Design review of a minibinder against Xenovulene A biosynthesis cluster protein asL2

Target, asL2 from Sordariomycetes (possibly one domain of the protein): MAAPSLESNWLVQIPNQSGSHVAQARKDSFAEHMSYNKTHIEAGRMVLAGPLVEALPQDGQPPVITGSIMVWKATAGEREMLDKWLSDNPFATSGVWDLTKMECTPFLCGVRKGL

Starting binder: DELLALYREFRRQLRRLAREFPDRDSRAFFAFLLDVAESALENRRASRRRRRRRIRSLLRFLEEARRAGREGSPDPYAYFA

Co-folded model of the target and the binder:
């Protein structure tokens, strides 16, 4: 049995902007957002992703989405490329995300199991 | 009209997927996707070509979700971030 290794990762949490425009901007940019993320998922750079929610949904009610959470591989130790890729995301360019409130936390991942 | 035809095809495929995954969380996600497709159909700020491309992307997403489901784990939320 091979010894477990830890993967250097960035945990990224990005709140949505405040304002009545956000829901419509999110709908309008969603298809482009999916296509953009698919590129990074297929490249193996984005390894976990999903919406942040105000509360976990109950009884099939739609969640209140408050932002996004992602885990990115920390390749070459360089944060600058990650910042560029996040700023190029359709949720960033269309006014869904508030990048000024982004949190980016380094961690060492020992376990990541598929859904 | 090509845009309307794409929208109708999306609805048909979405209904098929909803029958395969009837749980409440999946239904909420499918309702969201329907809302996204309706917004694409009705959003006159975007060109008809861009609106068609958006709906085609959603159709491709449904096919990928069905494939993942046949392999034991559909994850329609993986692309939301």
């Amino acid at each position: 049995m091979a010894a477990p290794s830890l993967e250097s990762n960035w945990l990224v949490q990005i709140p949505n902007q405040s304002g009545s425009h956000v829901a419509q901007a999110r709908k309008d940019s969603f298809a482009e957002h999916m296509s953009y993320n698919k590129t990074h998922i297929e490249a193996g750079r984005m390894v976990l992703a999903g919406p942040l929610v105000e509360a976990l949904p109950q009884d099939g009610q739609p969640p209140v989405i408050t932002g996004s959470i992602m885990v990115w591989k920390a390749t070459a130790g360089e944060r600058e490329m990650l910042d560029k890729w996040l700023s190029d995301n359709p949720f960033a360019t269309s006014g869904v995300w508030d990048l000024t409130k982004m949190e980016c936390t380094p961690f060492l991942c020992g376990v990541r199991k598929g859904l | 009209d090509e845009l309307l035809a794409l929208y109708r095809e999306f609805r048909r495929q979405l209904r098929r997927l909803a029958r395969e995954f009837p749980d409440r969380d999946s239904r909420a996600f499918f309702a969201f996707l329907l809302d996204v497709a309706e917004s694409a159909l009705e959003n006159r700020r975007a060109s008809r070509r861009r609106r068609r491309r958006r709906i085609r992307s959603l159709l491709r997403f449904l096919e990928e979700a069905r494939r993942a489901g046949r392999e034991g784990s559909p994850d329609p939320y993986a692309y939301f971030a």

Every structure and every verdict on binding here is a prediction drawn from modelling, not a measurement.

1. As I saw it, S39A with Y79W was a predicted loss for binding. In the starting design, the first incumbent, binder Ser39 in helix 2 hydrogen-bonded to target Gln24 and Asp28, while loop residue Tyr79 rested on target Ile41. Alanine lacks the hydroxyl and tryptophan needs more room, but the variant had no reliable pose to show whether either mattered.

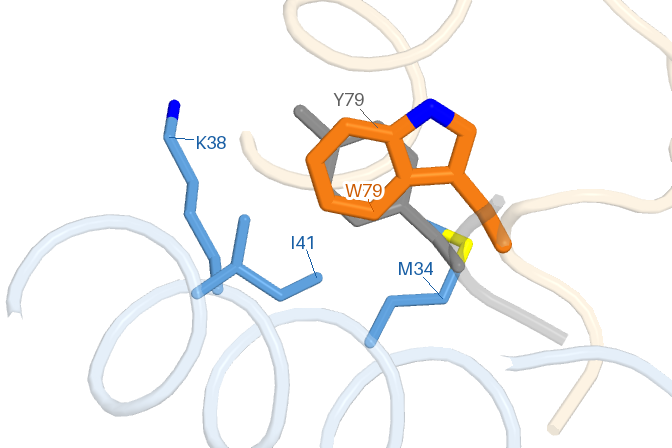
Y79W with target Met34, Lys38 and Ile41, showing the old side chain in gray, the new one in orange and target residues in blue. These views use one predicted model apiece and draw its polar contacts as dashes; the description keeps to bonds found in a majority of the models.

2. In silico, V36G with A81G lowered affinity sharply. Binder Val36 in helix 2 had packed against target Phe30. The terminal Ala81 had lain on target Ala49 and Gly50, its backbone hydrogen-bonding to target His33 and Ser68. No convincing placement emerged. Glycine removes packing surface and loosens the backbone, which could have hurt at either site.

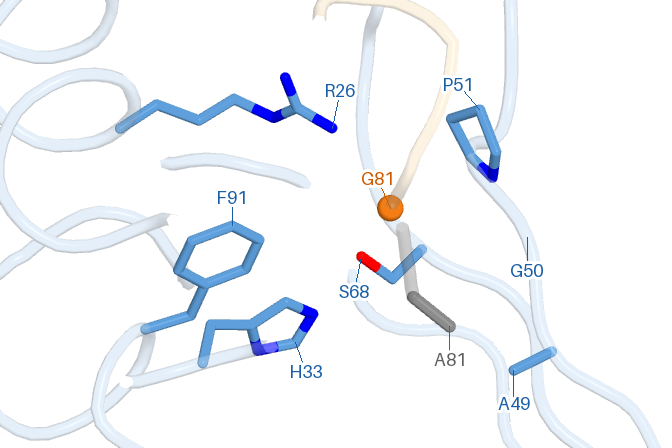
A81G with target residues including His33, Ala49, Gly50 and Ser68.

3. My read on A28S with A81V was probably no real difference in predicted affinity. Binder Ala28 in helix 2 had no consistent contact, whereas serine hydrogen-bonded to the backbone of target Gln61. Val81 kept the contacts with target Ala49, Gly50 and Ser68, packed on His33, and bonded through its backbone to Arg26 in place of His33. The new contacts brought no net gain, and the incumbent stayed.

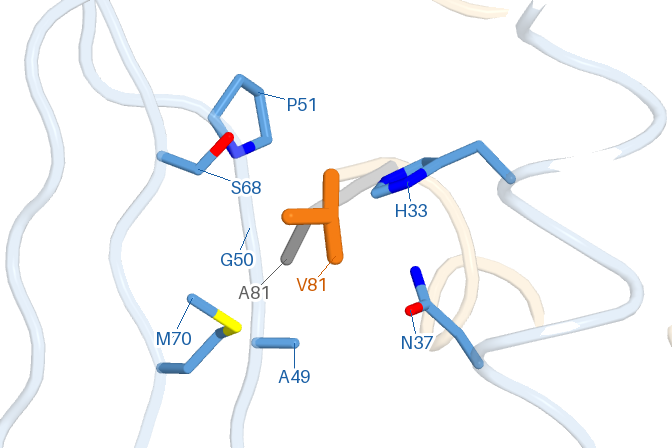
A81V with target residues including His33, Ala49, Gly50 and Ser68.

4. F32W, R54G and F80W made predicted binding much weaker. Binder Phe32 in helix 2 and Phe80 in the terminal loop had both touched target Phe30, with Phe80 also reaching target Pro51. Arg54, in binder helix 3, had packed on target Ala31 and Glu32, formed a salt bridge with Glu32 and hydrogen-bonded to the Asp28 backbone. Glycine can do none of that side-chain work, though the pose was too uncertain to rule out crowding by the tryptophans.

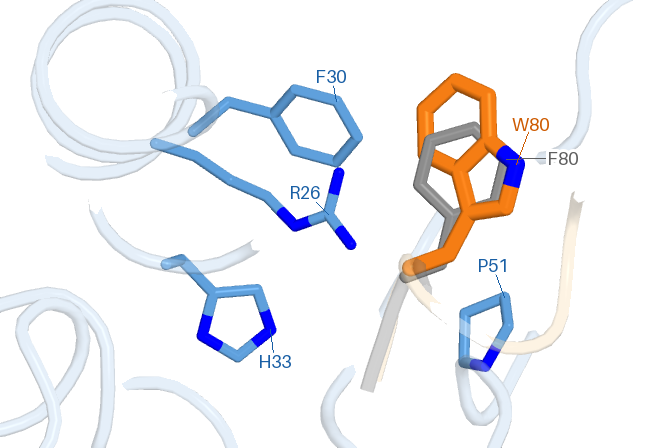
F80W with target Arg26, Phe30, His33 and Pro51.

5. Modelling placed F61S with A81K far below the incumbent. Phe61 in binder helix 3 had covered target Met34, a nonpolar contact that a small, polar serine would struggle to replace. Lysine put a long, charged side chain where Ala81 had sat against target Ala49 and Gly50. Without a dependable pose, neither explanation could be confirmed.

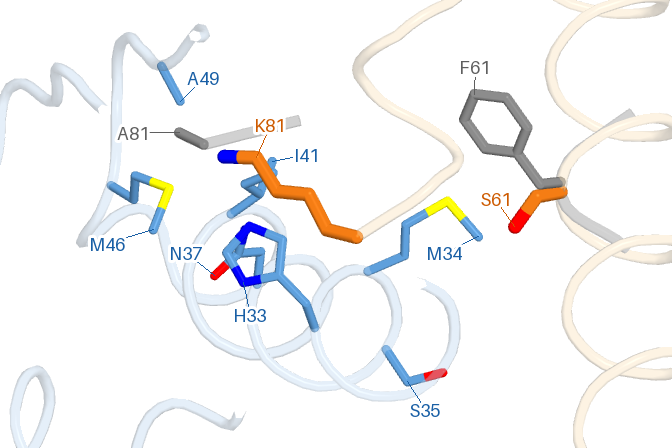
A81K and F61S laid onto the earlier design's pose, with target residues including His33, Met34 and Ala49.

6. R54K with A81G was marked as probably a worse binder in the prediction, and it did not settle into a clear pose. Lysine kept the charge but lacks arginine's broad guanidinium group, so it may not have engaged target Glu32 and the Asp28 backbone together. The loss of the binder's terminal methyl group, beside target Ala49 and Gly50, was another possible cause.

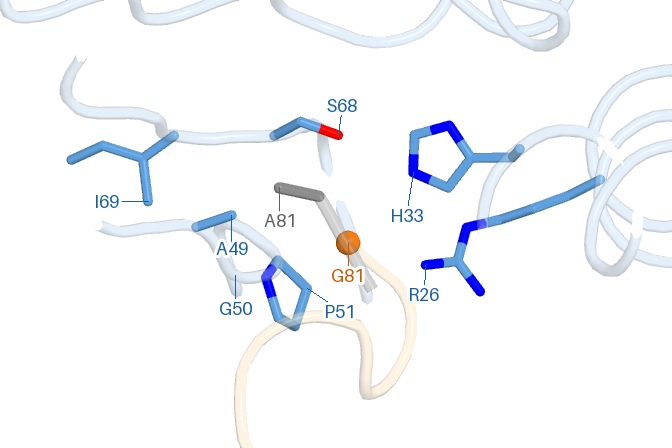
A81G with target residues including Arg26, Ala49, Gly50 and Ser68.

7. To my eye, R24I, E64V and Y77V were a large predicted loss for binding. Binder Arg24 in helix 2 had lain along target Asp59 and Gly60, pairing with the Asp59 charge, and Glu64 in helix 3 had paired with target Lys38. Loop residue Tyr77 had only grazed target Ala49. The new arrangement was unresolved, but giving up two salt bridges for nonpolar side chains seemed a likely cost.

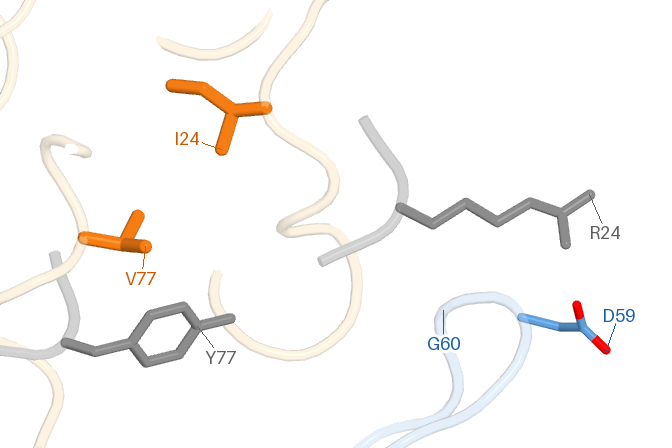
R24I and Y77V laid onto the earlier design's pose, with target Asp59 and Gly60.

8. In silico, L33M, R54E and E64I cut affinity severely. Binder Leu33 in helix 2 had packed against target Phe30, and methionine offered a more flexible substitute. Isoleucine could not pair with target Lys38, and glutamate at binder position 54 would have faced the like charge of target Glu32. Repulsion was plausible, although no trustworthy pose was available to show it.

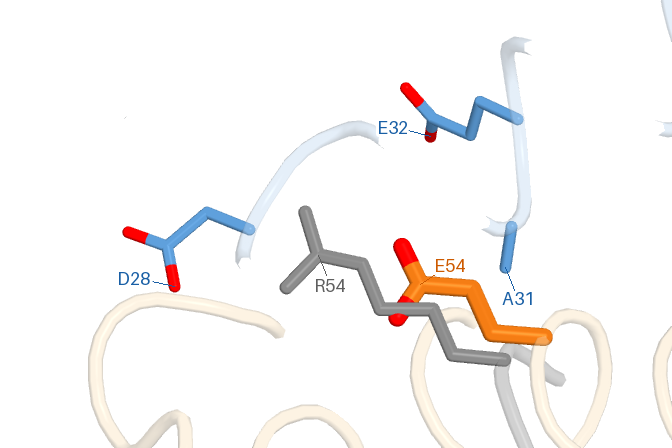
R54E with target Asp28, Ala31 and Glu32.

9. I read Y79F with F80S as leaving predicted affinity about the same. Binder Phe79 kept the contact with target Ile41, added packing on Met34 and Lys38, and made a backbone hydrogen bond to Asn37. Binder Ser80 lost target Pro51 but still touched Phe30, and its backbone bonded to Arg26. The loop apparently could trade contacts without needing a ring at position 80. The incumbent was retained.

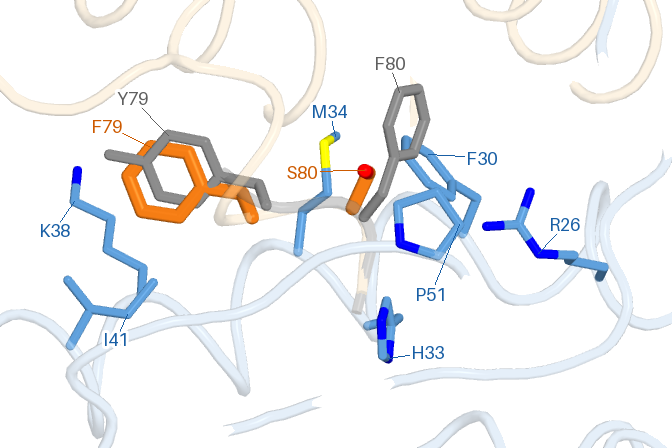
F80S and Y79F with target residues including Arg26, Phe30, Met34, Lys38 and Ile41.

10. D35E, Y79W and F80P weakened computed binding. Asp35 in binder helix 2 had packed against target Lys27 and formed a salt bridge with it, which glutamate could in principle preserve. Proline restricts the backbone and, next to a bulkier residue 79, may have disturbed the loop's fit against target Phe30, Pro51 and Ile41. The variant's placement remained uncertain.

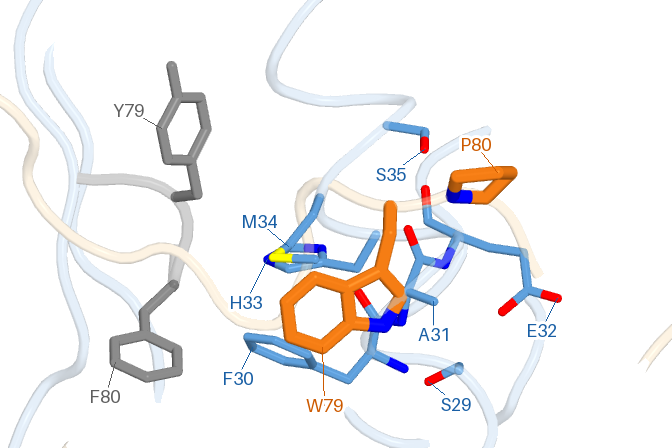
F80P and Y79W laid onto the earlier design's pose, with target residues including Phe30, His33 and Met34.

11. The calculation put R54P with L58Y well below the incumbent, by a large margin. Both replacements lay in binder helix 3. Proline removed the arginine that engaged target Asp28, Ala31 and Glu32, and it tends to break helices. Tyrosine added bulk where Leu58 had met target Met34. A distorted helix was a reasonable guess, but no firm pose supported it.

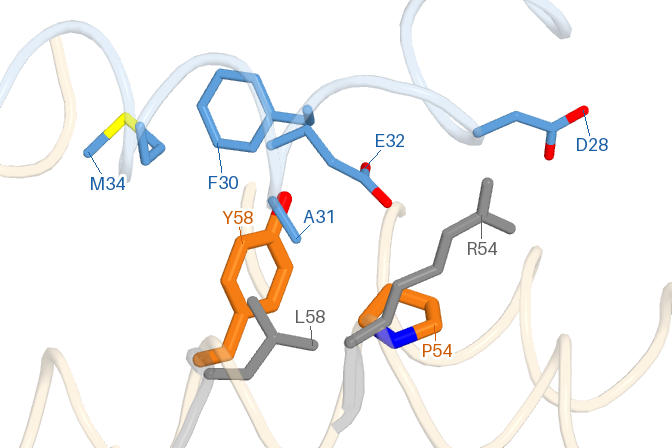
L58Y and R54P with target Asp28, Phe30, Ala31, Glu32 and Met34.

12. L33M, E64A and F80M went down as a predicted drop in binding. The methionines kept nonpolar character at two binder positions that had touched target Phe30, though with different shapes. Alanine gave up the salt bridge to target Lys38. This variant had no well-defined pose either, so the lost charge pair was only a suspect.

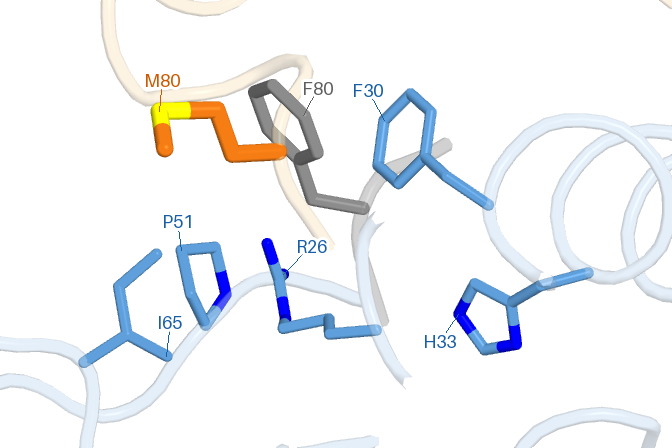
F80M with target Arg26, Phe30, His33, Pro51 and Ile65.

13. In my view, L58D, D75M and F80Q were a heavy loss for predicted binding. Binder Leu58 had packed on target Met34, loop residue Asp75 on target Leu115, and Phe80 on target Phe30 and Pro51. The new contacts could not be established. Since position 80 had accepted a polar residue in variant 9, I was more suspicious of the charge placed against nonpolar Met34.

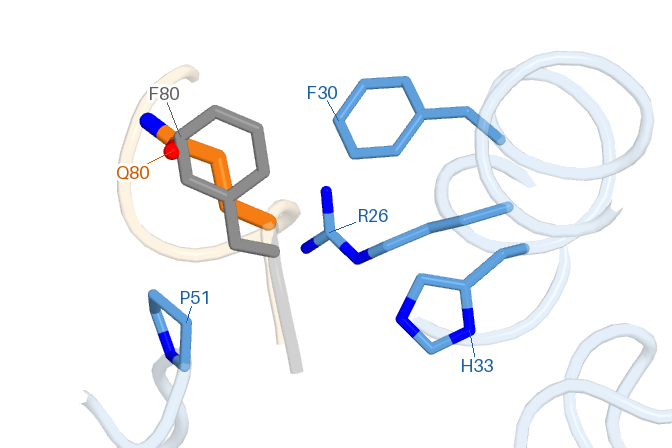
F80Q with target Arg26, Phe30, His33 and Pro51.

14. In silico, V36L with Y79R reduced affinity greatly and left the pose in doubt. Leucine reaches further than the valine that had fitted against target Phe30, and arginine brought charge to the binder position beside nonpolar target Ile41. Both shrinking and enlarging Val36 had now accompanied large losses, hinting at a close fit, though neither was tested alone.

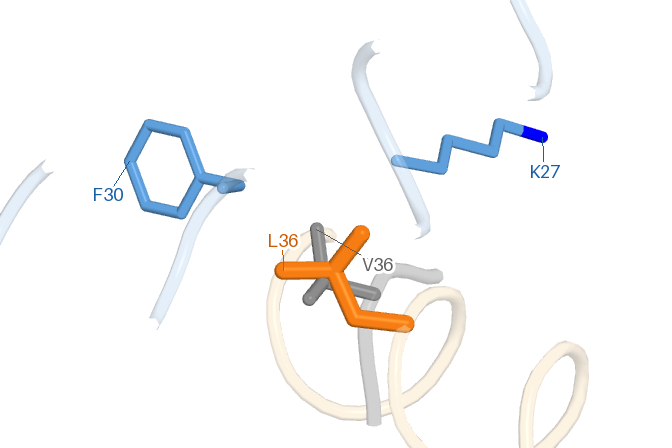
V36L with target Lys27 and Phe30.

15. My reading of F32N, V36I and A78H was a probable loss in predicted affinity. Two of the binder's contacts with target Phe30 were altered at once, as asparagine removed a ring and isoleucine added bulk. Histidine enlarged a loop residue that had only brushed target Ile41 and Ala49. Poorer packing around Phe30 could explain the result, but the model gave no secure placement.

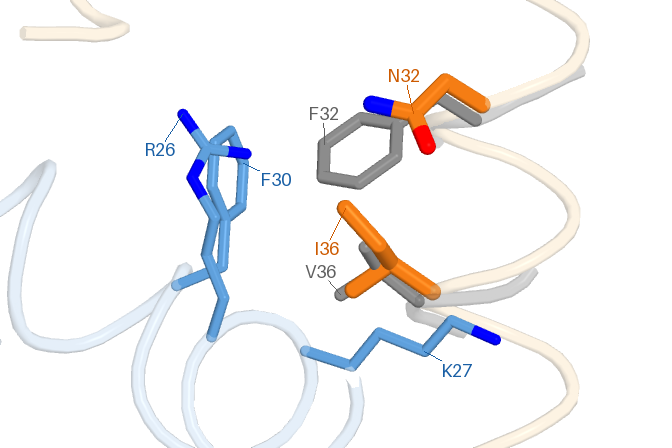
V36I and F32N with target Arg26, Lys27 and Phe30.

16. F32Y with Y79W made predicted binding stronger, and the variant became the incumbent. Binder Tyr32 kept the contact with target Phe30, added packing on Arg26 and Ile65, and hydrogen-bonded to Arg26. Trp79 left target Ile41 and only skimmed Phe30 and Met34. Elsewhere, binder Ala28 met target Pro57 and binder Ala31 met target Pro62, while binder Asp35 lost its packing and salt bridge with target Lys27. Tyrosine seemed the likelier contributor, offering a ring and a polar tip at a mixed site, but it was not tested alone.

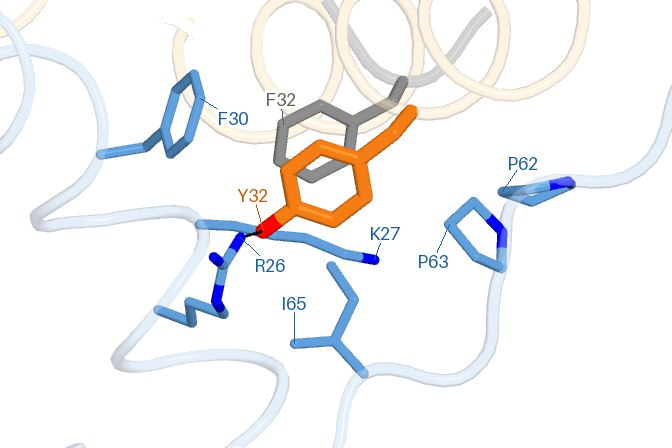
F32Y with target residues including Arg26, Phe30 and Ile65.

17. Modelling ranked D25Y with S57T above the incumbent, and both replacements were carried forward. Asp25 in binder helix 2 had scarcely reached target Pro57, whereas tyrosine packed on both Leu56 and Pro57. In helix 3, Ser57 had glanced off target Ala31, Met34 and Ser35, while threonine packed on Ala31. Added nonpolar surface at two loose contacts plausibly helped. Binder Pro74 also gained a backbone-to-backbone hydrogen bond with target Leu115, and Ala81 lost its bond to target Ser68.

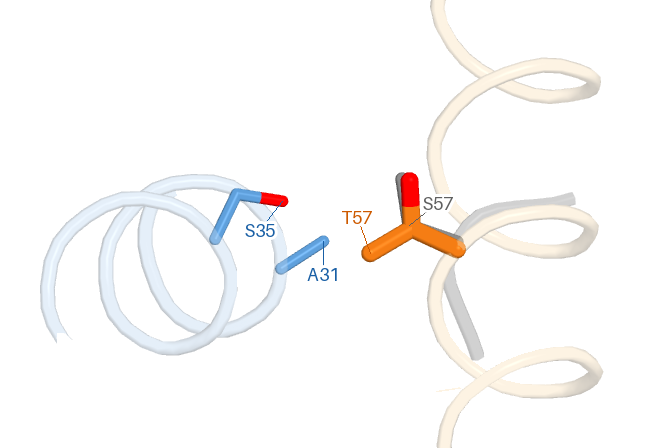
S57T with target Ala31 and Ser35.

18. A28S, D35E and S39A were marked as probably a better binder in the prediction, and all three were kept. Binder Ser28 stayed on target Pro57 and added hydrogen bonds to the backbones of Gln58 and Gln61. Where Asp35 had made only slight contact with target Lys27 and Pro62, the longer Glu35 packed on both and restored the Lys27 salt bridge. Binder Ala39 gave up a hydrogen bond to target Gln24 but kept its packing on Lys27, and binder Leu58 lost contact with target Phe30. Each replacement had appeared earlier in a neutral or losing variant, so its value may have depended on the surrounding residues.

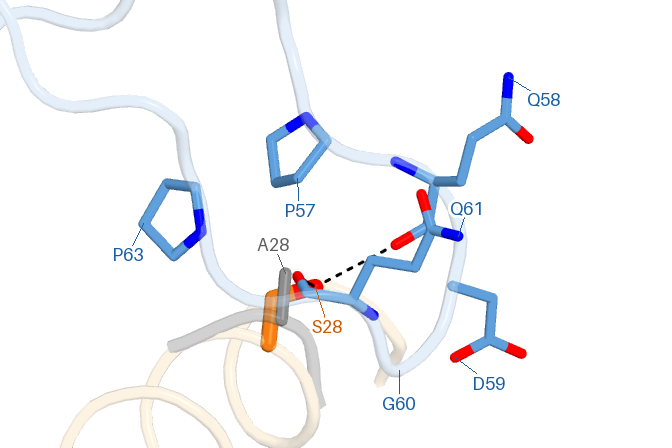
A28S with target residues including Pro57, Gln58 and Gln61.

Variant 18 was the best overall, with a confidently modelled interface and predicted binding far better than that of the starting design. It carried D25Y, A28S, F32Y, D35E, S39A, S57T and Y79W.

Final binder: DELLALYREFRRQLRRLAREFPDRYSRSFFAYLLEVAEAALENRRASRRRRRRRIRTLLRFLEEARRAGREGSPDPYAWFA

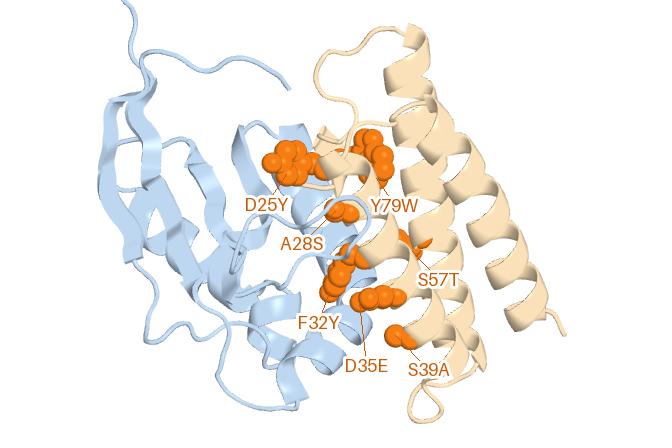
The final complex, with the target in pale blue, the binder in pale orange and the side chains that differ from the start as orange spheres.

The predictions favored a nonpolar core around target Phe30 and Met34, although no position was varied alone. Binder Phe29, Tyr32, Leu33 and Val36 covered Phe30, with the tyrosine also hydrogen-bonding to target Arg26. Binder Phe61 and Phe80 covered Met34, and Thr57 supplied a small contact with target Ala31. The target loop from Leu56 to Pro62 was suited by an aromatic residue at binder position 25, a small hydrogen-bond donor at 28 and alanine at 31.

Around that core, the predictions favored complementary charges: binder Arg27 with target Asp59, binder Glu35 with target Lys27, binder Arg54 with target Glu32, and binder Glu64 with target Lys38. Binder Arg24 also lay against target Asp59, and binder Asn43 hydrogen-bonded to target Asp28.

Every variant that replaced binder Arg24, Leu33, Val36, Arg54, Leu58, Phe61 or Glu64 fared worse, even when the replacement was conservative, so the predictions favored keeping them. Binder positions 79 to 81 tolerated some change, but variants with arginine at 79, proline at 80, or glycine or lysine at 81 lost ground. On this evidence, the changes to avoid were putting glycine or proline into the contact helices, removing the charge pairs of helix 3, and placing charged or small polar side chains against the nonpolar core from those helices.